The target was the molybdate transport system regulatory protein from Bacteroidota.

Target sequence: MKKSTVKLKSKLWIEINGIKCFGPGPCTLLELIEETGSISQAAKKMNMSYKKAWEIVSRLNDVTGHQFVLSNTGGEHGGGSHISDKAKEMIRNYQHLQERLQGFLEREEGFIDI

Starting binder sequence: NLEEFLAFAELFEELAKEFSKGGSEDERREVEKALDKAAFEYMKDKSPESFEEFFEEVKKIAIEFLKKKQ

Structure prediction before any mutation:
Amino acid sequence: MKKSTVKLKSKLWIEINGIKCFGPGPCTLLELIEETGSISQAAKKMNMSYKKAWEIVSRLNDVTGHQFVLSNTGGEHGGGSHISDKAKEMIRNYQHLQERLQGFLEREEGFIDI
Amino acid sequence: NLEEFLAFAELFEELAKEFSKGGSEDERREVEKALDKAAFEYMKDKSPESFEEFFEEVKKIAIEFLKKKQ
Repeated sequence: MKKSTVKLKSKLWIEINGIKCFGPGPCTLLELIEETGSISQAAKKMNMSYKKAWEIVSRLNDVTGHQFVLSNTGGEHGGGSHISDKAKEMIRNYQHLQERLQGFLEREEGFIDI
Repeated sequence: NLEEFLAFAELFEELAKEFSKGGSEDERREVEKALDKAAFEYMKDKSPESFEEFFEEVKKIAIEFLKKKQ
């Protein structure tokens, strides 16, 4: 008789004042904006529409009162974008929480005995 | 306003797809960077002036695309 392999999976997102604003998608988008210097390129890399990428950024800014994406200073160097220190902090904290949650779930997989 | 901006962002996405068919990848990247800058400036204050700048940038790109189609 073959035994089942049990894996516990989770999805973590952040709500602020009841508004879902941060999760795996927004986290990856911000990382790609920092990497590429472009919201358009970041959205393309994750197969996300340009409209959706700007919705995510706008919602984060509106809900938190902080700017998550900034224009590169110096203007005439081809423009571009980068993420703010607040955005970097949010990414670090989200990823740390995600890792801790996954680790907890892995330790608890024995509760599901099939 | 935000709704009008998002509608134009959707139109930009369709324009960029058509531009990709006719241009080099490097040229497309430069266009996307310019649009991102204009869009970002609009999102900072959402003023009629910054929206007009975004619209003008989209218009420039459409004009350049039509010139290359000739």

All structures and outcomes described here came from computation, and none was measured in an experiment.

The first candidate changed the binder from A to S at position 9, in helix 1, and from E to V at position 41, in helix 2. Predicted affinity fell. One substitution added a hydroxyl and the other removed a charge, but neither this candidate nor the starting design could be placed reliably on the target, so there were no contacts to compare. The starting design remained the incumbent, the best so far and the base for the next substitutions.

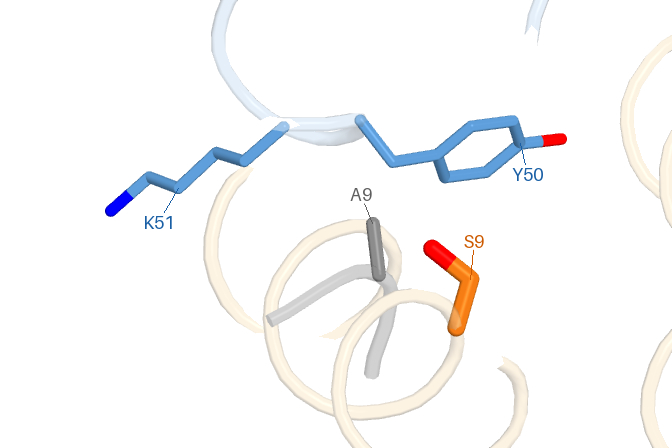
A to S at position 9 is shown near target Y50 and K51, with the old side chain in gray, the new one in orange and target residues in blue. Each close-up shows one of several predicted models, with close polar atoms joined by dashes; the description keeps to bonds found in a majority of the models.

Next came F to Y at position 5 and E to D at position 10, both in helix 1, with D to Q at position 36 in helix 2. Together they lowered predicted affinity. A ring gained a hydroxyl, one acid was shortened and another became a neutral amide, but the binding mode stayed too uncertain to suggest a cause.

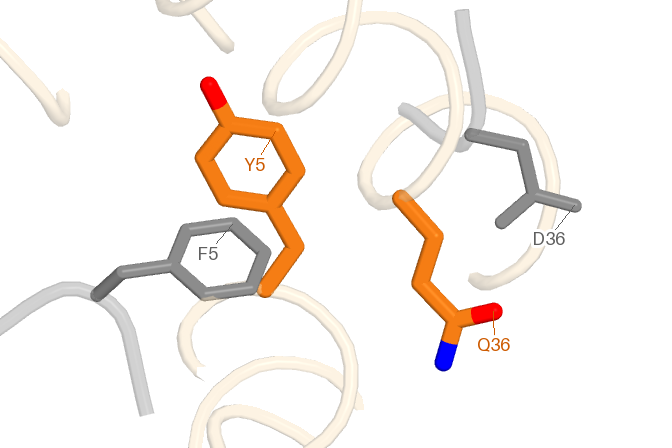
D to Q at position 36 and F to Y at position 5 are shown on superposed binders, with no target residue near enough to draw.

With E to N at position 13, E to D at position 25 and A to R at position 39, predicted affinity also fell. Helix 1 lost a negative charge, while helix 2 acquired a shorter acid and a long, positive side chain. Again there was no trustworthy complex to interpret.

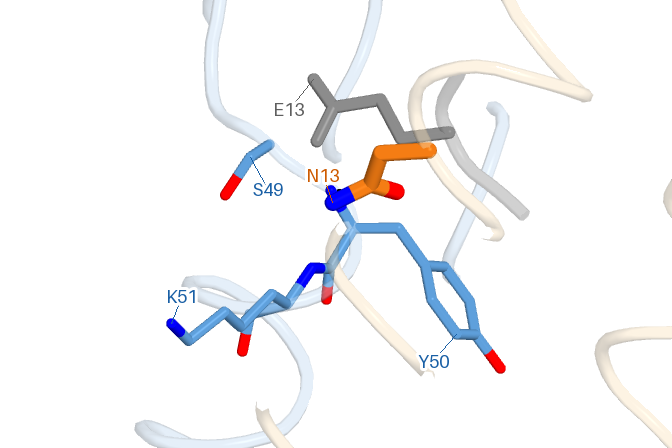
E to N at position 13 is shown with target S49, Y50 and K51.

The fourth candidate combined L to Y at position 2, F to Y at position 5 and D to V at position 36, and its predicted affinity dropped below the incumbent's. With two tyrosines early in helix 1 and a hydrophobic group replacing an acid in helix 2, the binder still had no well-defined place on the target.

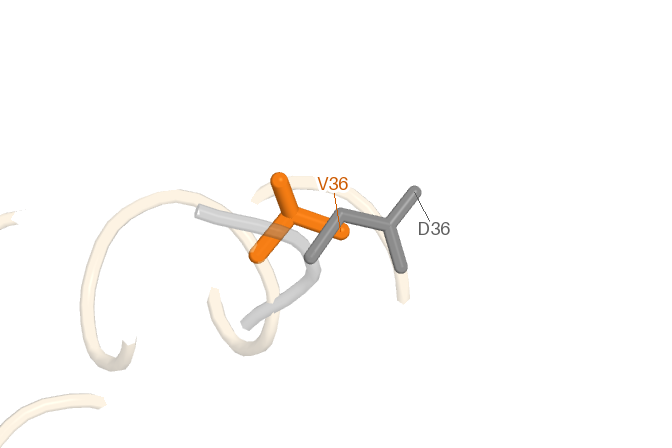
D to V at position 36 is shown on superposed binders, with no target residue within drawing range.

The fifth candidate carried F to L at position 12 and F to I at position 40. Predicted affinity rose sharply, and for the first time the binder adopted a credible pose. Its I40, in helix 2, packed against target W54, V69, L70 and S71, whereas its L12, in helix 1, made no consistent contact with the target. A compact, branched side chain may have fitted that largely hydrophobic patch better than a phenyl ring, and leucine may have eased packing between the binder's helices, but the two effects could not be separated. This candidate became the incumbent.

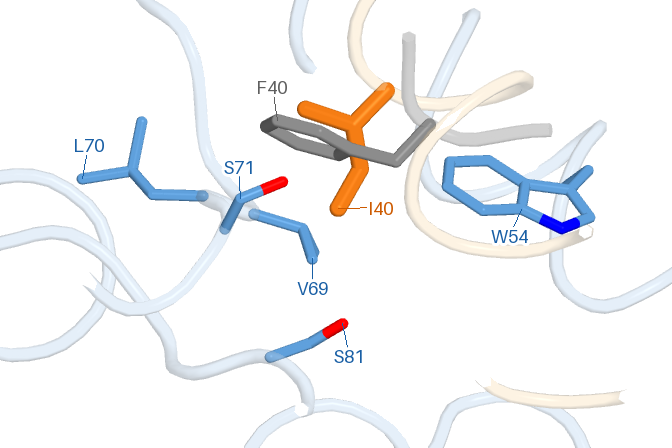
F to I at position 40 is shown among target W54, V69, L70, S71 and S81.

Substituting A to D at position 9, E to D at position 13 and K to Y at position 46 brought a steep fall in predicted affinity. In the incumbent, binder A9 and E13 both lay against target Y50, and E13 hydrogen-bonded to target S40. The binder's loop residue K46 formed a hydrogen bond to target S58 and a salt bridge with target D62. In the candidate the pose shifted: binder D9 sat against target S49, the shorter D13 had no lasting partner, and Y46 rested on target W54 and S58. That packing apparently could not repay the lost polar interactions.

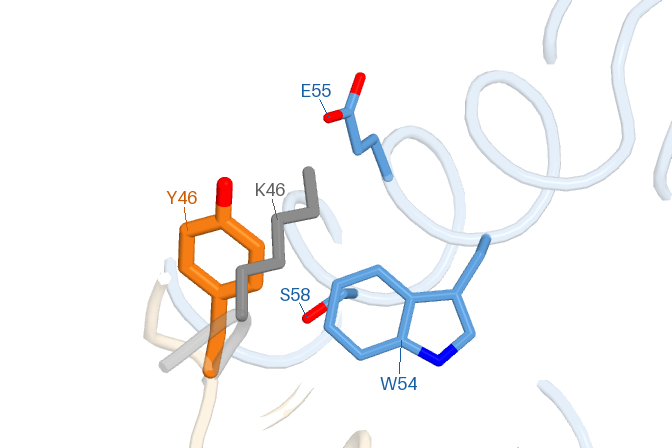
K to Y at position 46 is shown on superposed binders beside target W54, E55 and S58.

A to V at position 39 and F to A at position 51 left predicted affinity essentially unchanged. Valine touched target W54 as alanine had, and binder position 51, in helix 3, had no regular target contact with either side chain. Elsewhere, binder E10 gained hydrogen bonds to target S49 and the Y50 backbone, while binder F5 left target W54 and binder K46 lost its hydrogen bond to target S58. Gains and losses may have cancelled, and the incumbent was kept.

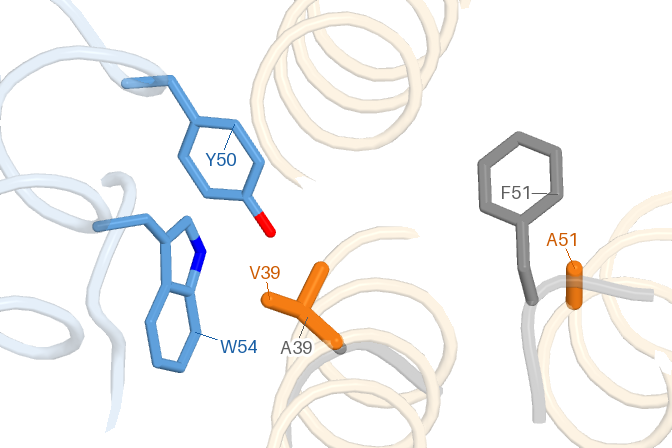
A to V at position 39 and F to A at position 51 are shown with target Y50 and W54.

The eighth candidate altered helix 1 with F to D at position 5 and F to V at position 8, and predicted affinity rose. Binder F5 had covered target W54, while F8 had made no persistent contact. Now binder V8, A9 and L12 all met that tryptophan, and binder E13 gained a hydrogen bond to the backbone of target K51. Some packing was lost, including that of binder A39 on target W54, and the new D5 lay near the like charge of target D62. Removing the two rings plausibly let helix 1 settle around W54, outweighing that repulsion. Both substitutions were carried forward.

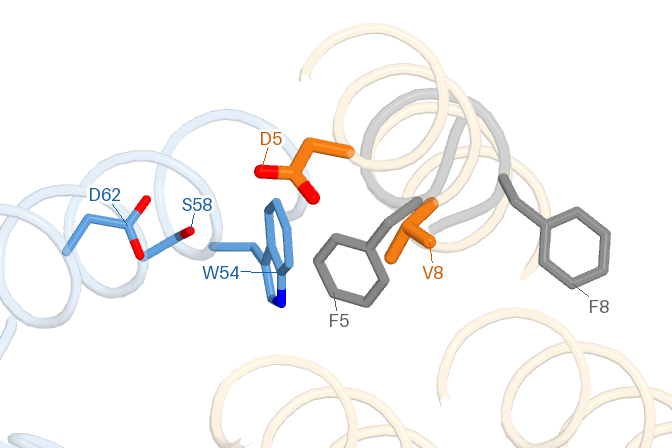
F to D at position 5 and F to V at position 8 are shown on superposed binders with target W54, S58 and D62.

When K to R at position 33 was paired with A to V at position 39, predicted affinity fell. Binder K33 had lain along target G79 and G80, which arginine only grazed, while valine pressed on target Y50 and W54 more fully than alanine had. Over in helix 1, binder E13 lost its hydrogen bonds to the backbone of target Y50 and K51, and binder E10 stopped packing against K51. The added packing in helix 2 may have come at the expense of helix 1.

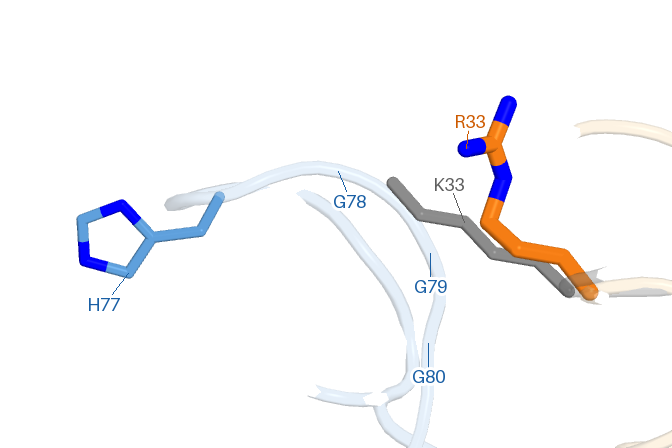
K to R at position 33 is shown beside target H77, G78, G79 and G80.

The tenth candidate introduced E to L at position 13, A to F at position 16 and K to Q at position 44. The fall in predicted affinity was large. Leucine still touched target K51 but could not accept the hydrogen bonds that glutamate had taken from the backbone of target Y50 and K51. Binder F16 kept alanine's contact with target Y50 and reached S40, and binder Q44 lay against target Q67, which lysine had only brushed. More contact was apparently a poor exchange for a well-placed carboxylate.

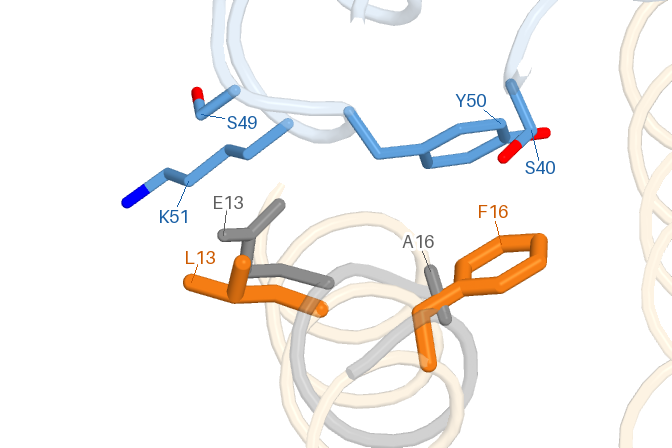
E to L at position 13 and A to F at position 16 are shown with target S40, S49, Y50 and K51.

A to D at position 9, E to K at position 10 and K to Y at position 44 sent predicted affinity far down, and no reliable pose survived. In the incumbent, binder A9 nestled against target K51 and W54, binder E10 formed a salt bridge with K51, and binder K44 skimmed target Q67. Placing an acid in a snug site and turning the salt bridge into a pair of positive charges were both plausible causes.

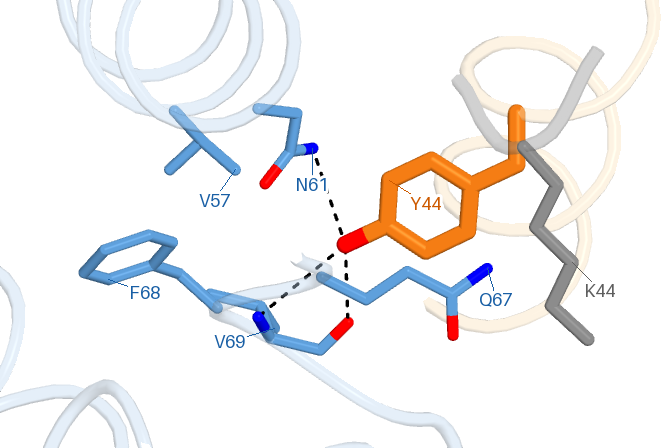
K to Y at binder position 44 is shown with target V57, N61, Q67, F68 and V69.

The twelfth candidate had E to D at position 32 and K to L at position 46. Predicted affinity fell heavily, and the binder's placement became uncertain. Binder E32 had hydrogen-bonded to target S40 and Q41 and formed a salt bridge with target K44, while binder K46 had held target S58 and D62. Aspartate kept the charge but probably lacked the reach, and leucine could make neither of lysine's polar interactions. Two separate anchors may thus have been weakened at once.

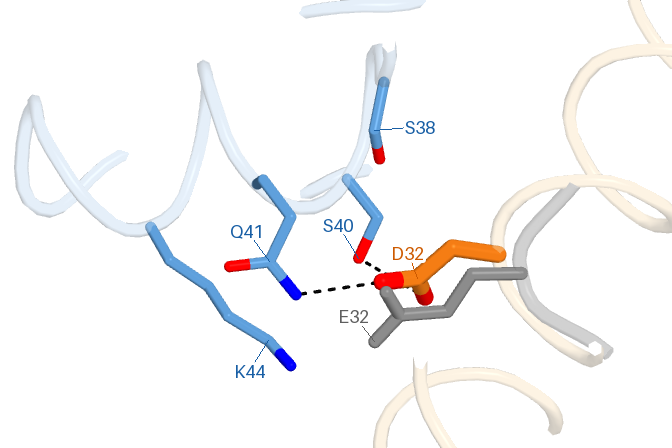
E to D at position 32 is shown with target S38, S40, Q41 and K44.

After L to F at position 35 and A to L at position 39, both in helix 2, predicted affinity dropped far below the incumbent's. Binder F35 hardly reached target Y50, like the leucine before it, but L39 packed against target Y50 and W54, which alanine had scarcely met. Meanwhile binder L12 came off target W54, and binder E13 lost its hydrogen bond to the target Y50 backbone and its packing on K51. As in the ninth candidate, extra bulk here seemed to disturb helix 1.

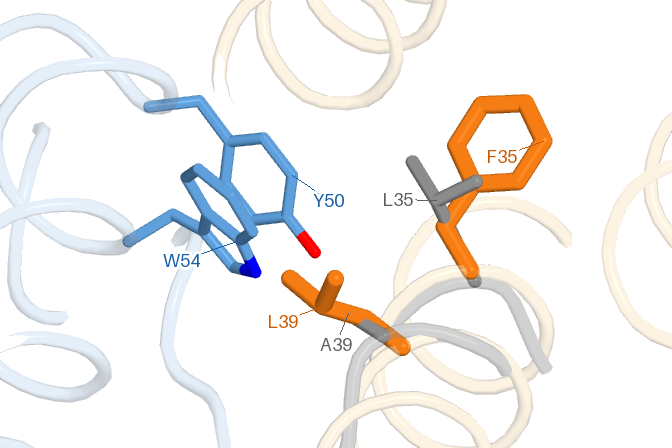
A to L at position 39 and L to F at position 35 are shown with target Y50 and W54.

The fourteenth candidate joined L to Y at position 6 with L to F at position 35 and A to E at position 39. Predicted affinity plunged, leaving no dependable pose. The original residues had made only glancing contacts, binder L6 with target K51, L35 with target Y50, and A39 with target Y50 and W54. Crowding, or a charge forced against the aromatic pair, could have been responsible, though there were no new contacts to confirm either.

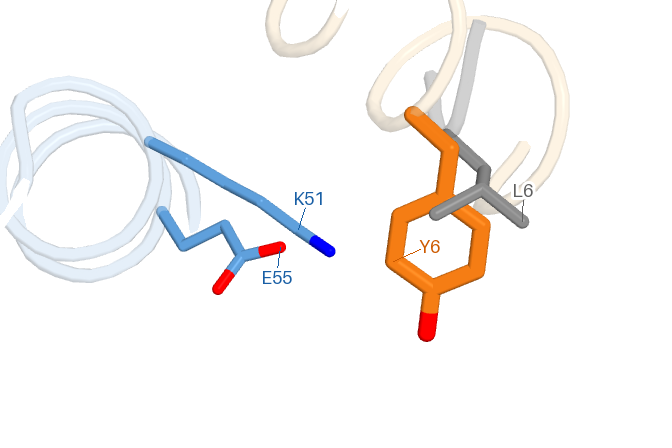
L to Y at position 6 is shown near target K51 and E55.

With L to P at position 2, K to R at position 33 and A to V at position 38, predicted affinity rose. The contacts did not explain why. Binder positions 2 and 38 had no sustained contact with the target before or after, and R33 lay against target G79 where lysine had covered both G79 and G80. Proline is often tolerated at the start of a helix, and valine may have adjusted the binder's own packing. All three substitutions passed into the new incumbent.

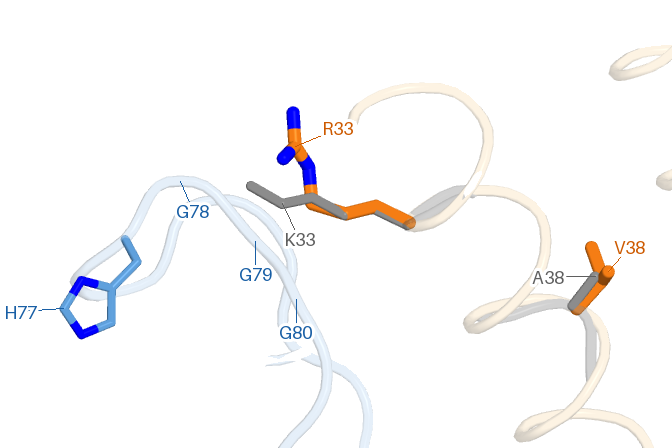
K to R at position 33 and A to V at position 38 are shown with target H77, G78, G79 and G80.

The sixteenth candidate changed A to M at position 9 and E to Y at position 13, and predicted affinity fell greatly. Binder A9 had fitted among target K51, W54 and E55, whereas methionine lay against target Y50. Tyrosine touched target S40 and Y50 but gave up glutamate's hydrogen bonds to the target backbone. Binder V8 also left target W54, and the salt bridge between binder E10 and target K51 broke, suggesting that the larger side chains had unseated helix 1.

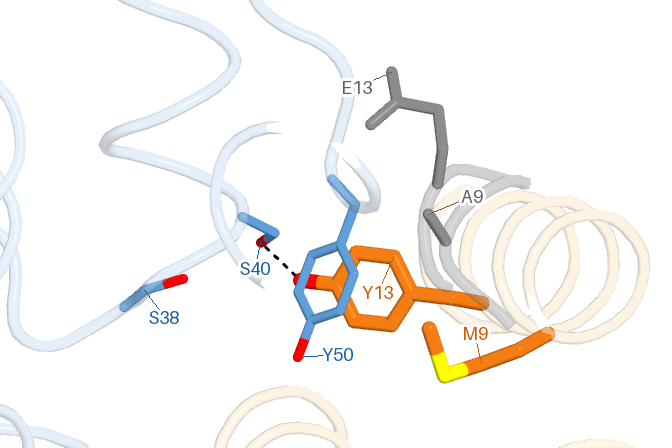
E to Y at position 13 and A to M at position 9 are shown on superposed binders with target S38, S40 and Y50.

The best design overall was the fifteenth candidate, which added its substitutions to those of the fifth and eighth. It had a confidently modelled interface and a predicted affinity far above that of the starting design.

Final binder sequence: NPEEDLAVAELLEELAKEFSKGGSEDERREVERALDKVAIEYMKDKSPESFEEFFEEVKKIAIEFLKKKQ

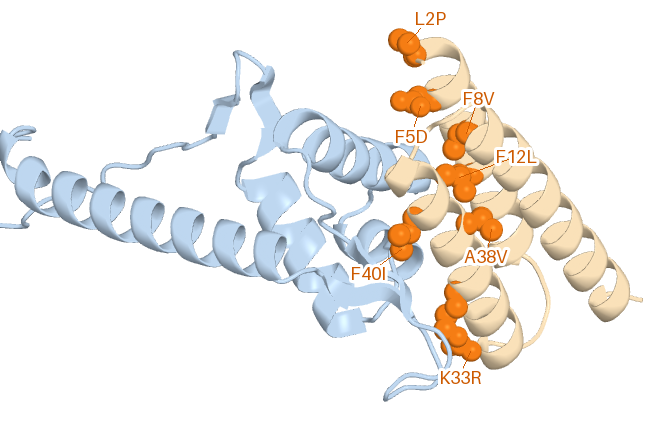
The whole final complex is shown with the target in pale blue, the binder in pale orange and side chains that differ from the start as orange spheres.

The predictions favored a binder that surrounded target Y50 and W54 with small or aliphatic side chains: V8, A9, L12 and A16 from helix 1, and L35 and A39 from helix 2. Binder Y42 and M43 completed the packing on W54, and binder I40 covered target I39, V69, L70 and S71. Around this center they favored polar residues of suitable charge and reach. Binder E10 paired with target K51, E13 with the target backbone at Y50 and K51, E32 with target S40, Q41 and K44, and K46 with target S58 and D62. Binder D36 hydrogen-bonded to target Y50, S81 and the I39 backbone, and binder R29 to target Q41.

Because substitutions always came in groups, the preference at any one position remained an inference. With that caution, the predictions favored replacing the phenylalanines at binder positions 5, 8, 12 and 40 and keeping alanine at 9 and 39, although valine at 39 was tolerated in one setting. They argued against adding bulk or charge beside the target's aromatic pair, and against shortening, neutralizing or reversing the binder's charged anchors, even in return for more packing.